Researcher: A tyrosine on a strand, with an aspartate nearby, marks this site on the histone-lysine N-methyltransferase NSD3. The binder is a helical miniprotein of 65 residues.

The target sequence: GKAGKKLHYKQIVWVKLGNYRWWPAEICNPRSVPLNIQGLKHDLGDFPVFFFGSHDYYWVHQGRVFPYVEGDKSFAEGQTSINKTFKKALEEAAKRFQELKAQRESKEALEIE

The starting binder: SKRERVRELYREGLRAIRQAPDGEARFEALMRAHEELSEVDPSGELKQVAMQYLRRAIIKIEERQ

Structure prediction before any mutation:
């Protein structure tokens, strides 16, 4: 079930939570999440994400998941909430995105030698 | 006990979500539950399960709208 989107572990994404809210998360390997989460009922093809800000796991259908793009403000700008947890989530997602980008670039630099 | 308190907070959160008049109110109820659960269960082991079910409840409600 990944034909329409290219999704991978550790990818930062936006998750559609119902009709009115987008929330930033990281795609997780099902084998690496806590055991009590691994055992929760979910549909075939669902995969776990880790929500920034609230720091909880959720089994999500791929149709609710969209890639996080550096500098793209469209998902956050459409929301009027001043909730501190959402604000924390935005900050954490941006930091994590830069950490993953830096790790990939550092690995590539070492391989040139 | 911690388990009993988490169960109580879950029930309160679910009730608030079900009674909420719109999506903004449902989201606010979810975040309030998150804050209360985080205070009672700092390790997050029980909170994780409760949050999963509360988020599923929101999604199911909004799918019917």
């Amino acid at each position: 079930g990944k034909a329409g989107k290219k999704l991978h572990y550790k990818q930062i994404v936006w998750v559609k939570l119902g009709n009115y809210r987008w929330w930033p998360a990281e795609i997780c390997n099902p084998r690496s999440v806590p055991l009590n989460i691994q055992g929760l009922k979910h549909d075939l093809g669902d995969f776990p994400v880790f929500f920034f800000g609230s720091h909880d796991y959720y089994w999500v259908h791929q149709g609710r998941v969209f890639p996080y793009v550096e500098g793209d403000k469209s998902f956050a700008e459409g929301q009027t909430s001043i909730n501190k947890t959402f604000k924390k989530a935005l900050e954490e997602a941006a930091k994590r995105f830069q950490e993953l980008k830096a790790q990939r670039e550092s690995k590539e630099a070492l391989e040139i030698e | 006990s911690k388990r009993e308190r988490v169960r109580e907070l879950y029930r309160e959160g679910l009730r608030a979500i079900r009674q909420a008049p719109d999506g903004e109110a449902r989201f606010e109820a979810l975040m309030r539950a998150h804050e209360e659960l985080s205070e009672v269960d700092p390790s997050g082991e029980l909170k994780q399960v409760a949050m999963q079910y509360l988020r599923r409840a929101i999604i199911k409600i909004e799918e019917r709208q």

What do the comparisons rest on?

Modeller: Every effect comes from a model's assessment of a predicted interface, so structures and outcomes are computed, not measured. The binder's third helix lies across the target's Asp56 and Tyr58, while its second helix faces the target's Trp23. Each step modifies the running best, initially the starting binder, and only improvements carry forward.

Researcher: What does histidine in place of Glu62 do, late in the third helix?

Modeller: The predicted effect is negative. Histidine still touches the target's Gly18 and bonds to the backbone of its Asn19, but the hydrogen bond from the binder's own backbone to that asparagine disappears. That loss, or the missing charge, may be responsible.

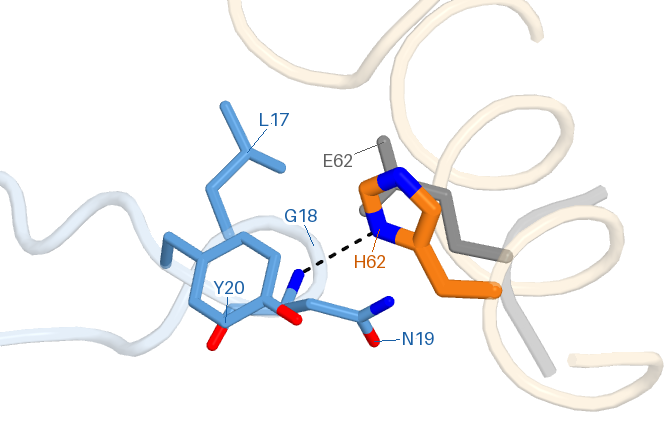
Histidine (new, orange) in place of Glu62 (old, gray), with target residues including Gly18 and Asn19 in blue. Each close-up shows one of several predicted models, with close polar atoms joined by dashes; the text counts only contacts that most of the models share.

Researcher: And histidine in place of Phe27, on the second helix?

Modeller: The predicted effect is neutral, so phenylalanine stays. The smaller ring gives up the target's Asn83 but still rests against its Arg21 and Trp23, which may be enough.

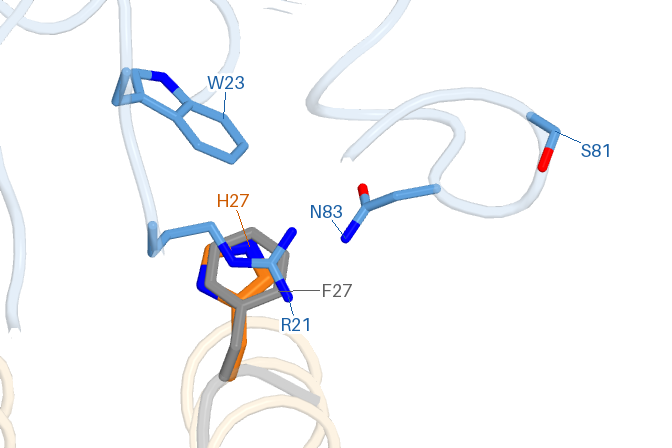
Histidine in place of Phe27, near the target's Arg21, Trp23 and Asn83.

Researcher: What about leucine in place of Met31 and tyrosine in place of Arg55, on the second and third helices?

Modeller: Together they are predicted to be neutral. Leucine retains only the target's Trp23. Tyrosine trades arginine's bonds to the target's Ser54 and Asp56 for packing against its Leu17 and Val60. The binder shifts, and its His34 and Lys47 engage that aspartate, perhaps compensating.

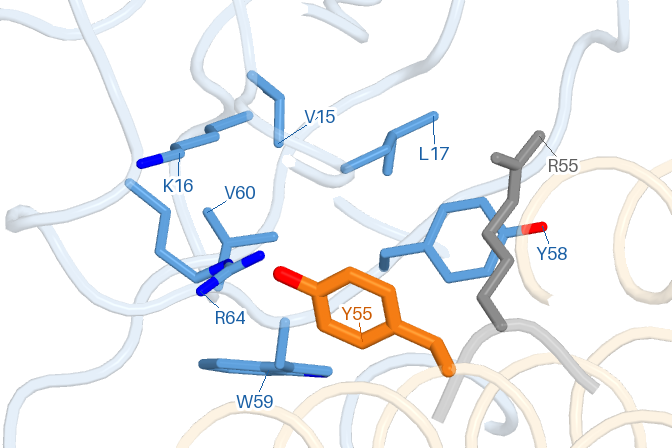
Tyrosine in place of Arg55, near the target's Leu17, Tyr58 and Val60.

Researcher: Phenylalanine in place of Ile59, on the third helix?

Modeller: This has a negative predicted effect. The ring keeps the target's Tyr58 and Arg64 as neighbours and also reaches its Leu17. Added packing does not explain a decline, though the bulk may fit poorly.

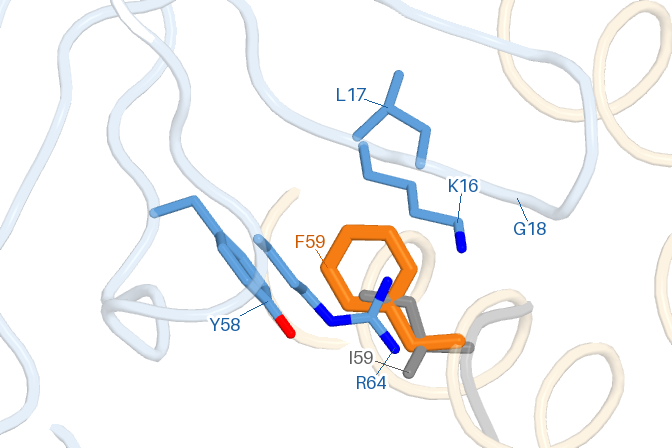
Phenylalanine in place of Ile59, beside the target's Leu17, Tyr58 and Arg64.

Researcher: On that same helix, leucine in place of Tyr53 with phenylalanine in place of Arg55?

Modeller: The prediction is essentially unchanged. Position 53 loses only a glancing contact with the target's Leu40. Phenylalanine, like tyrosine earlier, settles against the target's Leu17, Tyr58 and Val60. It cannot form a salt bridge, but the binder's His34 and Lys47 again take up the target's Asp56.

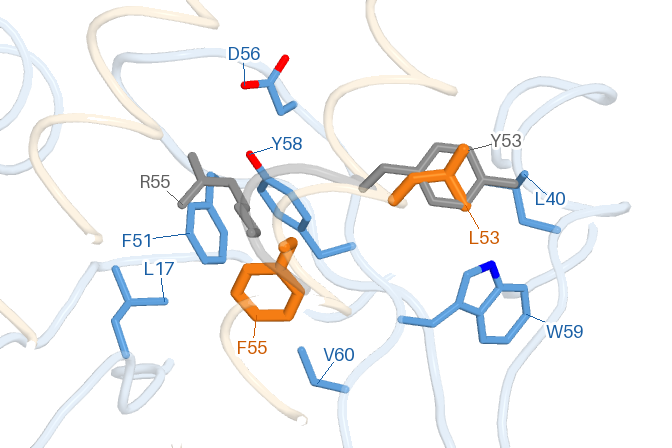
Phenylalanine in place of Arg55 and leucine in place of Tyr53, with the target's Leu17, Leu40 and Tyr58.

Researcher: How do alanine in place of Met31 and aspartate in place of Glu62 fare?

Modeller: Their predicted effect is negative. Alanine loses methionine's packing with the target's Trp23, Asn83 and Thr85, and the binder's Phe27 also leaves that tryptophan. Aspartate preserves glutamate's contacts, so the short alanine is the likelier cause, although the pair does not separate them.

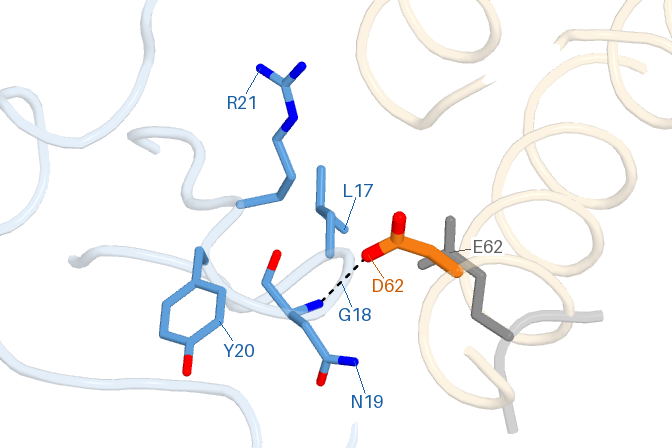
Aspartate in place of Glu62, beside the target's Gly18 and Asn19.

Researcher: Lysine in place of Gln48, early in the third helix?

Modeller: The effect is predicted to be negative. Glutamine hydrogen-bonds to the target backbone at His55 and Tyr57, and lysine loses both bonds, along with packing on the target's Ile37. An amide can both donate and accept hydrogen bonds, which probably suits this strand better than an amine that only donates.

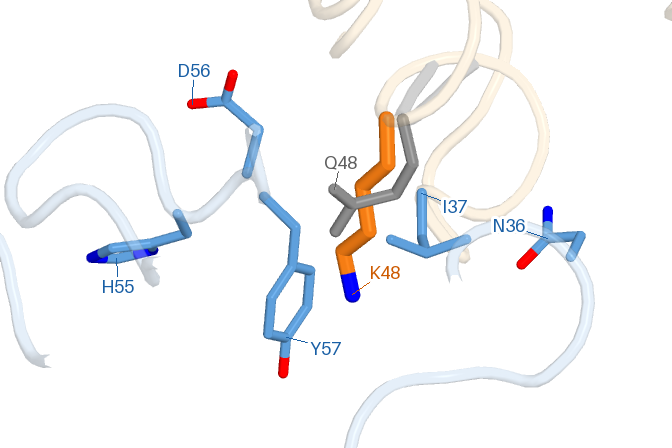
Lysine in place of Gln48, near the target's Ile37, His55 and Tyr57.

Researcher: What about methionine in place of Glu24, on the second helix?

Modeller: That replacement is negative in the prediction. Glutamate only grazes the target's Arg21 and Ser81, and methionine finds no lasting partner. Such faint contacts explain little, though attraction between the acid and the arginine may matter.

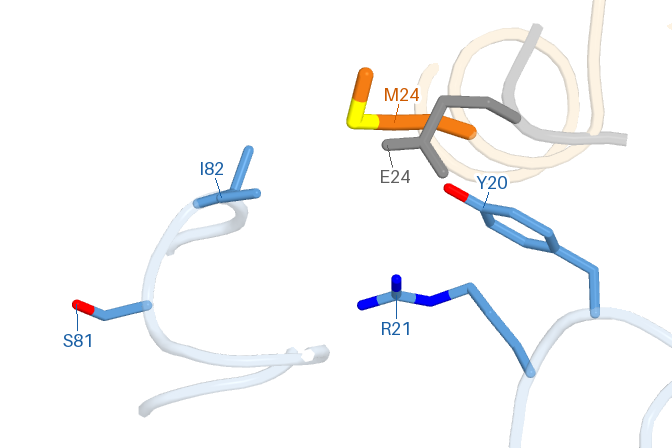
Methionine in place of Glu24, near the target's Arg21 and Ser81.

Researcher: Further along that helix, asparagine in place of His34?

Modeller: The predicted effect is positive, and this becomes the running best. Histidine simply leans on the target's Ser54, whereas asparagine also hydrogen-bonds to its backbone. The compact amide may seat the helix better, since the binder's Glu24, Glu28 and Met31 gain contacts with the target's Ser81, Asn83 and Ser54, respectively.

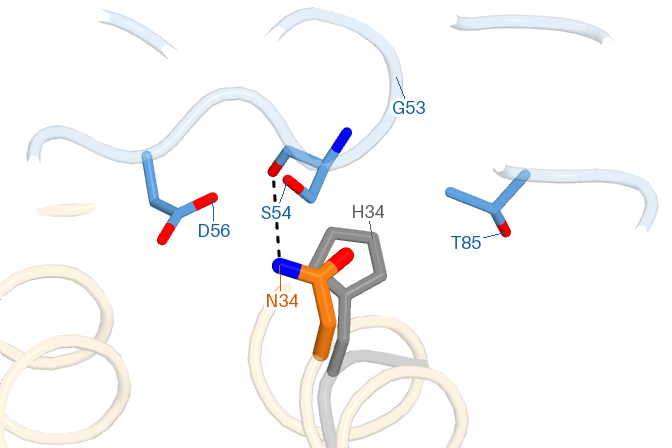
Asparagine in place of His34, beside the target's Ser54 and Asp56.

Researcher: Glutamate in place of Gln52, midway along the third helix, with tyrosine in place of Glu62?

Modeller: The pair has a negative predicted effect. Glutamate keeps the bond to the target's Trp59 backbone, but puts a charge against its Leu40 and Tyr58. Tyrosine loses the hydrogen bonds with the target's Asn19. Either partly burying an acid or loosening that loop contact could be costly.

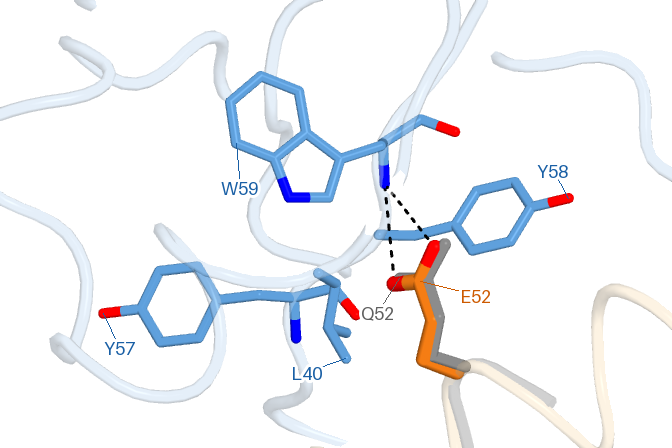
Glutamate in place of Gln52, among the target's Leu40, Tyr58 and Trp59.

Researcher: Methionine in place of Glu28 on the second helix, and valine in place of Glu45 in the following loop?

Modeller: No real change is predicted. Methionine gives up a hydrogen bond to the target's Asn83. Position 45 bonds to the target's Asn36 through its own backbone, which valine can do too.

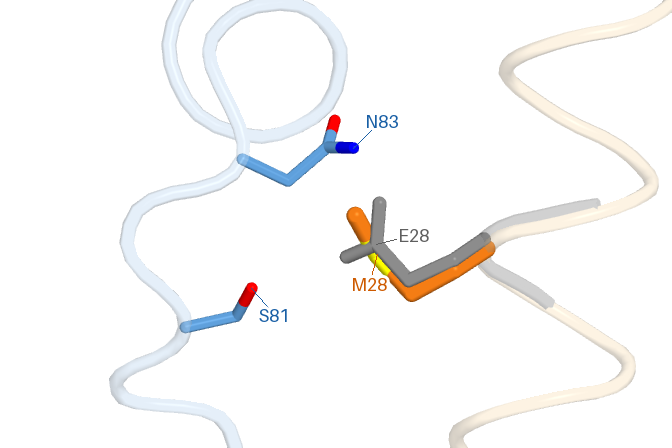
Methionine in place of Glu28, near the target's Ser81 and Asn83.

Researcher: What happens with serine in place of Glu24 and tyrosine in place of Arg55?

Modeller: The predicted effect comes out negative. Serine loses the target's Ser81, and tyrosine again exchanges polar bonds for hydrophobic packing. The binder shifts, and its Asn34 leaves the target's Ser54 backbone for Asp56. Undoing that backbone bond may contribute, but so may removing the binder's Glu24.

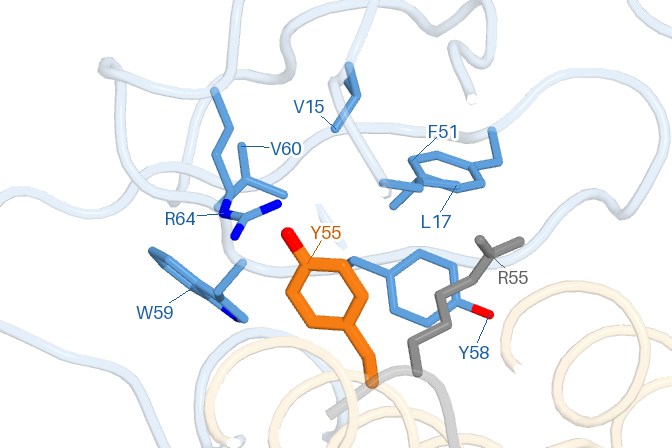
Tyrosine in place of Arg55, with the target's Leu17, Phe51, Tyr58 and Val60.

Researcher: Glutamate in place of Lys47, near the start of the third helix?

Modeller: Here the predicted effect is negative. In the running best, lysine donates a hydrogen bond to the target's Ser54 backbone. Glutamate cannot, and it brings a negative charge near the target's Asp56, which probably repels it.

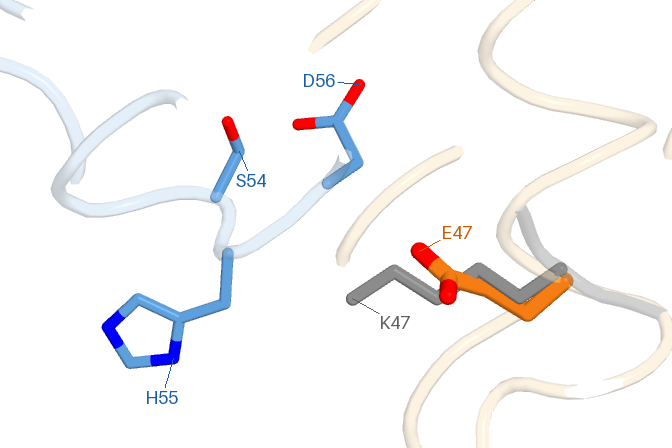
Glutamate in place of Lys47, near the target's Ser54, His55 and Asp56.

Researcher: Asparagine in place of Arg56 and proline in place of Glu62, both on the third helix?

Modeller: The combination is predicted to be neutral. Asparagine swaps a bond to the target's Lys41 backbone for one to its Tyr58. Proline lets go of the target's Asn19 loop, while the binder's Glu63 moves from the target's Arg64 to its Tyr20. The gains may offset the losses.

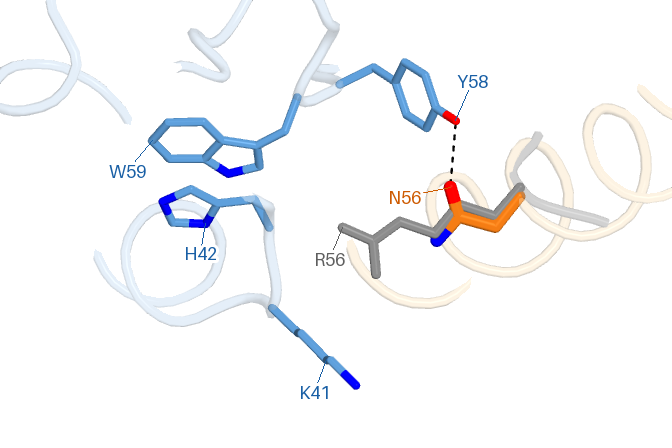
Asparagine in place of Arg56, near the target's Lys41 and Tyr58.

Researcher: And histidine in place of Phe27, on the present running best?

Modeller: Now the predicted effect is positive, and histidine is kept. Both rings lie against the target's Arg21 and Trp23, and contacts with its Ser81 and Asn83 are lost elsewhere, so the contacts do not explain the gain. This replacement is neutral without the binder's Asn34, which suggests that its value depends on that residue.

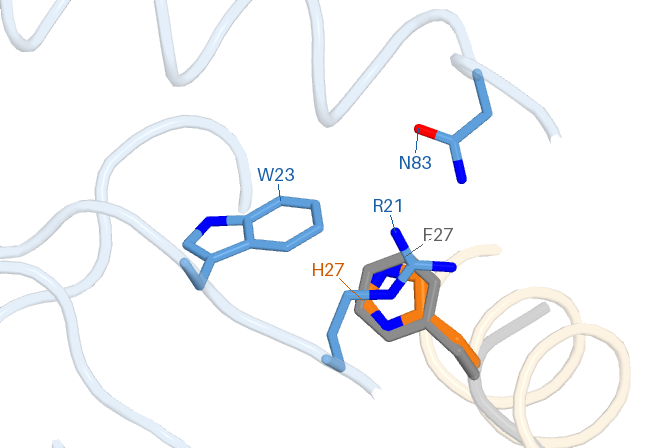
Histidine in place of Phe27, beside the target's Arg21 and Trp23.

Researcher: Phenylalanine in place of His27, together with lysine in place of Arg55?

Modeller: A negative effect is predicted. Lysine keeps the salt bridge with the target's Asp56 but misses its Ser54, and the binder's Asn34 and Gln48 each lose a bond to the target backbone. Arginine's broader head may support that network, but reversing the previous gain could itself account for the decline.

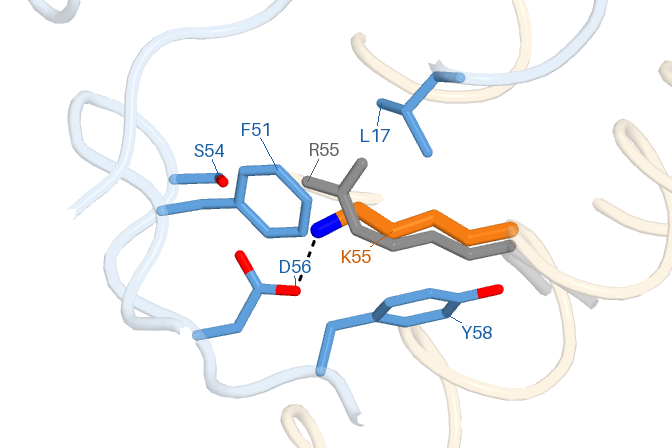
Lysine in place of Arg55, near the target's Ser54, Asp56 and Tyr58.

Researcher: Isoleucine in place of Met31, with phenylalanine in place of Glu45?

Modeller: The prediction stays level. Isoleucine holds the target's Trp23 and Thr85 but not its Ser54. Phenylalanine keeps the backbone bond to the target's Asn36 and adds packing there, with no net benefit for the pair.

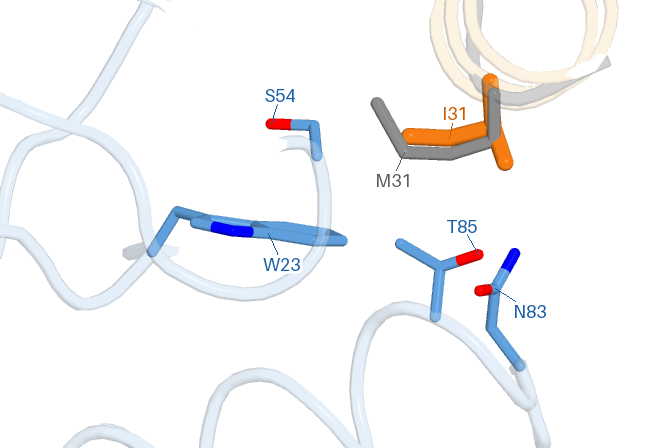
Isoleucine in place of Met31, near the target's Trp23, Ser54 and Thr85.

Researcher: On the third helix, proline in place of Val49 and valine in place of Ile59?

Modeller: Their predicted effect is positive, and both join the running best. Proline only brushes the target's Leu40, where valine had packed. The binder's new Val59 keeps the target's Leu17 but leaves its Tyr58 and Arg64. Thinner contacts do not explain the gain. Proline is often tolerated in a helix's first turn, and less bulk at 59 might ease the fit, but neither is tested alone.

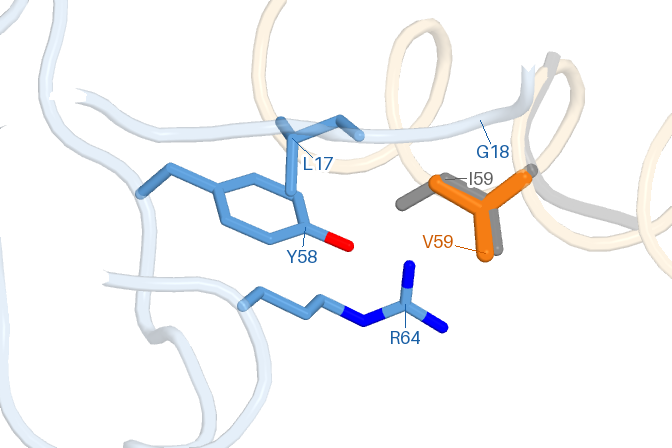
Valine in place of Ile59, near the target's Leu17, Tyr58 and Arg64.

Researcher: What about arginine in place of Lys47 and aspartate in place of Glu62?

Modeller: The predicted effect is positive, so both carry forward. Arginine bonds to the target backbone at His55 as well as Ser54, plausibly because it offers more donors. Aspartate stays against the target's Gly18 and Asn19, though the bond from its own backbone goes, and the binder's Met31 and Asn34 lose some packing. The credit belongs to the pair.

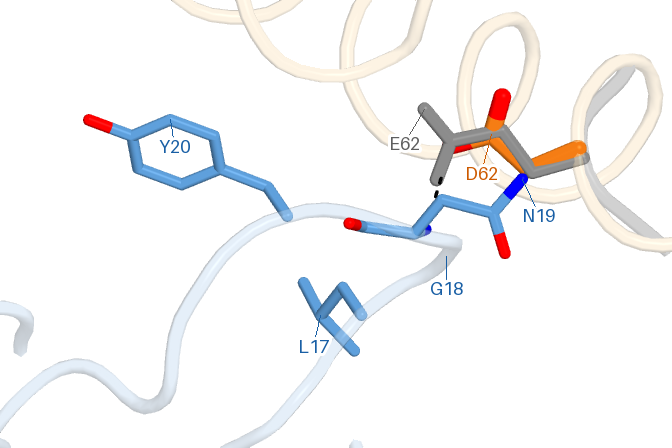
Aspartate in place of Glu62, with the target's Gly18, Asn19 and Tyr20.

Researcher: Which design is best overall?

Modeller: That last one, carrying His27, Asn34, Arg47, Pro49, Val59 and Asp62. It is predicted to be far better than the start, with a confidently modelled interface.

Its sequence: SKRERVRELYREGLRAIRQAPDGEARHEALMRANEELSEVDPSGELRQPAMQYLRRAIVKIDERQ

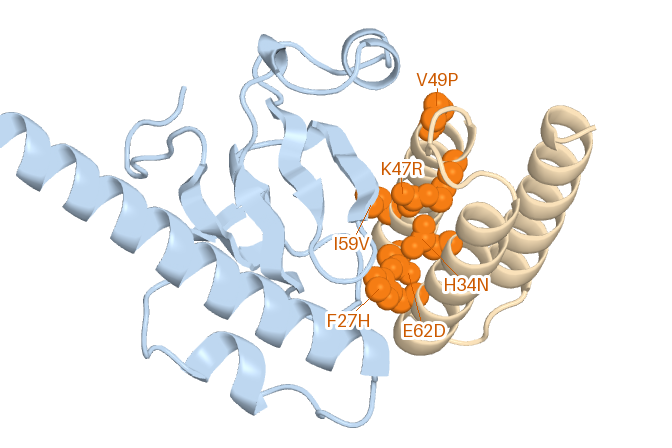
The whole final complex, with the target pale blue, the binder pale orange and side chains that differ from the start as orange spheres.

Researcher: So what does this target want from a binder?

Modeller: The predictions favor hydrogen bonds to the target backbone between Ser54 and Trp59, supplied by binder amides at 34, 48 and 52 and a positive donor at 47. Arginine at binder position 55 both pairs with the target's Asp56 and lies against its Tyr58. Aromatic residues there appear only in pairs, which are neutral or negative.

Around that centre, the predictions favor a binder with glutamate at 24 near the target's Arg21, histidine at 27 against its Trp23 once 34 is asparagine, and a sizeable hydrophobic side chain at 31. They also favor valine at 59 together with proline at 49, and an acid at 62 facing the target's Asn19 loop, although one neutral pair does without it. Binder position 45 seems tolerant, probably because it acts through its backbone.

On the binder, they argue against lysine at 48, an acid at 47, methionine at 24, phenylalanine at 59 and histidine at 62. Alanine at 31, glutamate at 52 and tyrosine at 62 are also suspect, though that evidence comes only from paired replacements.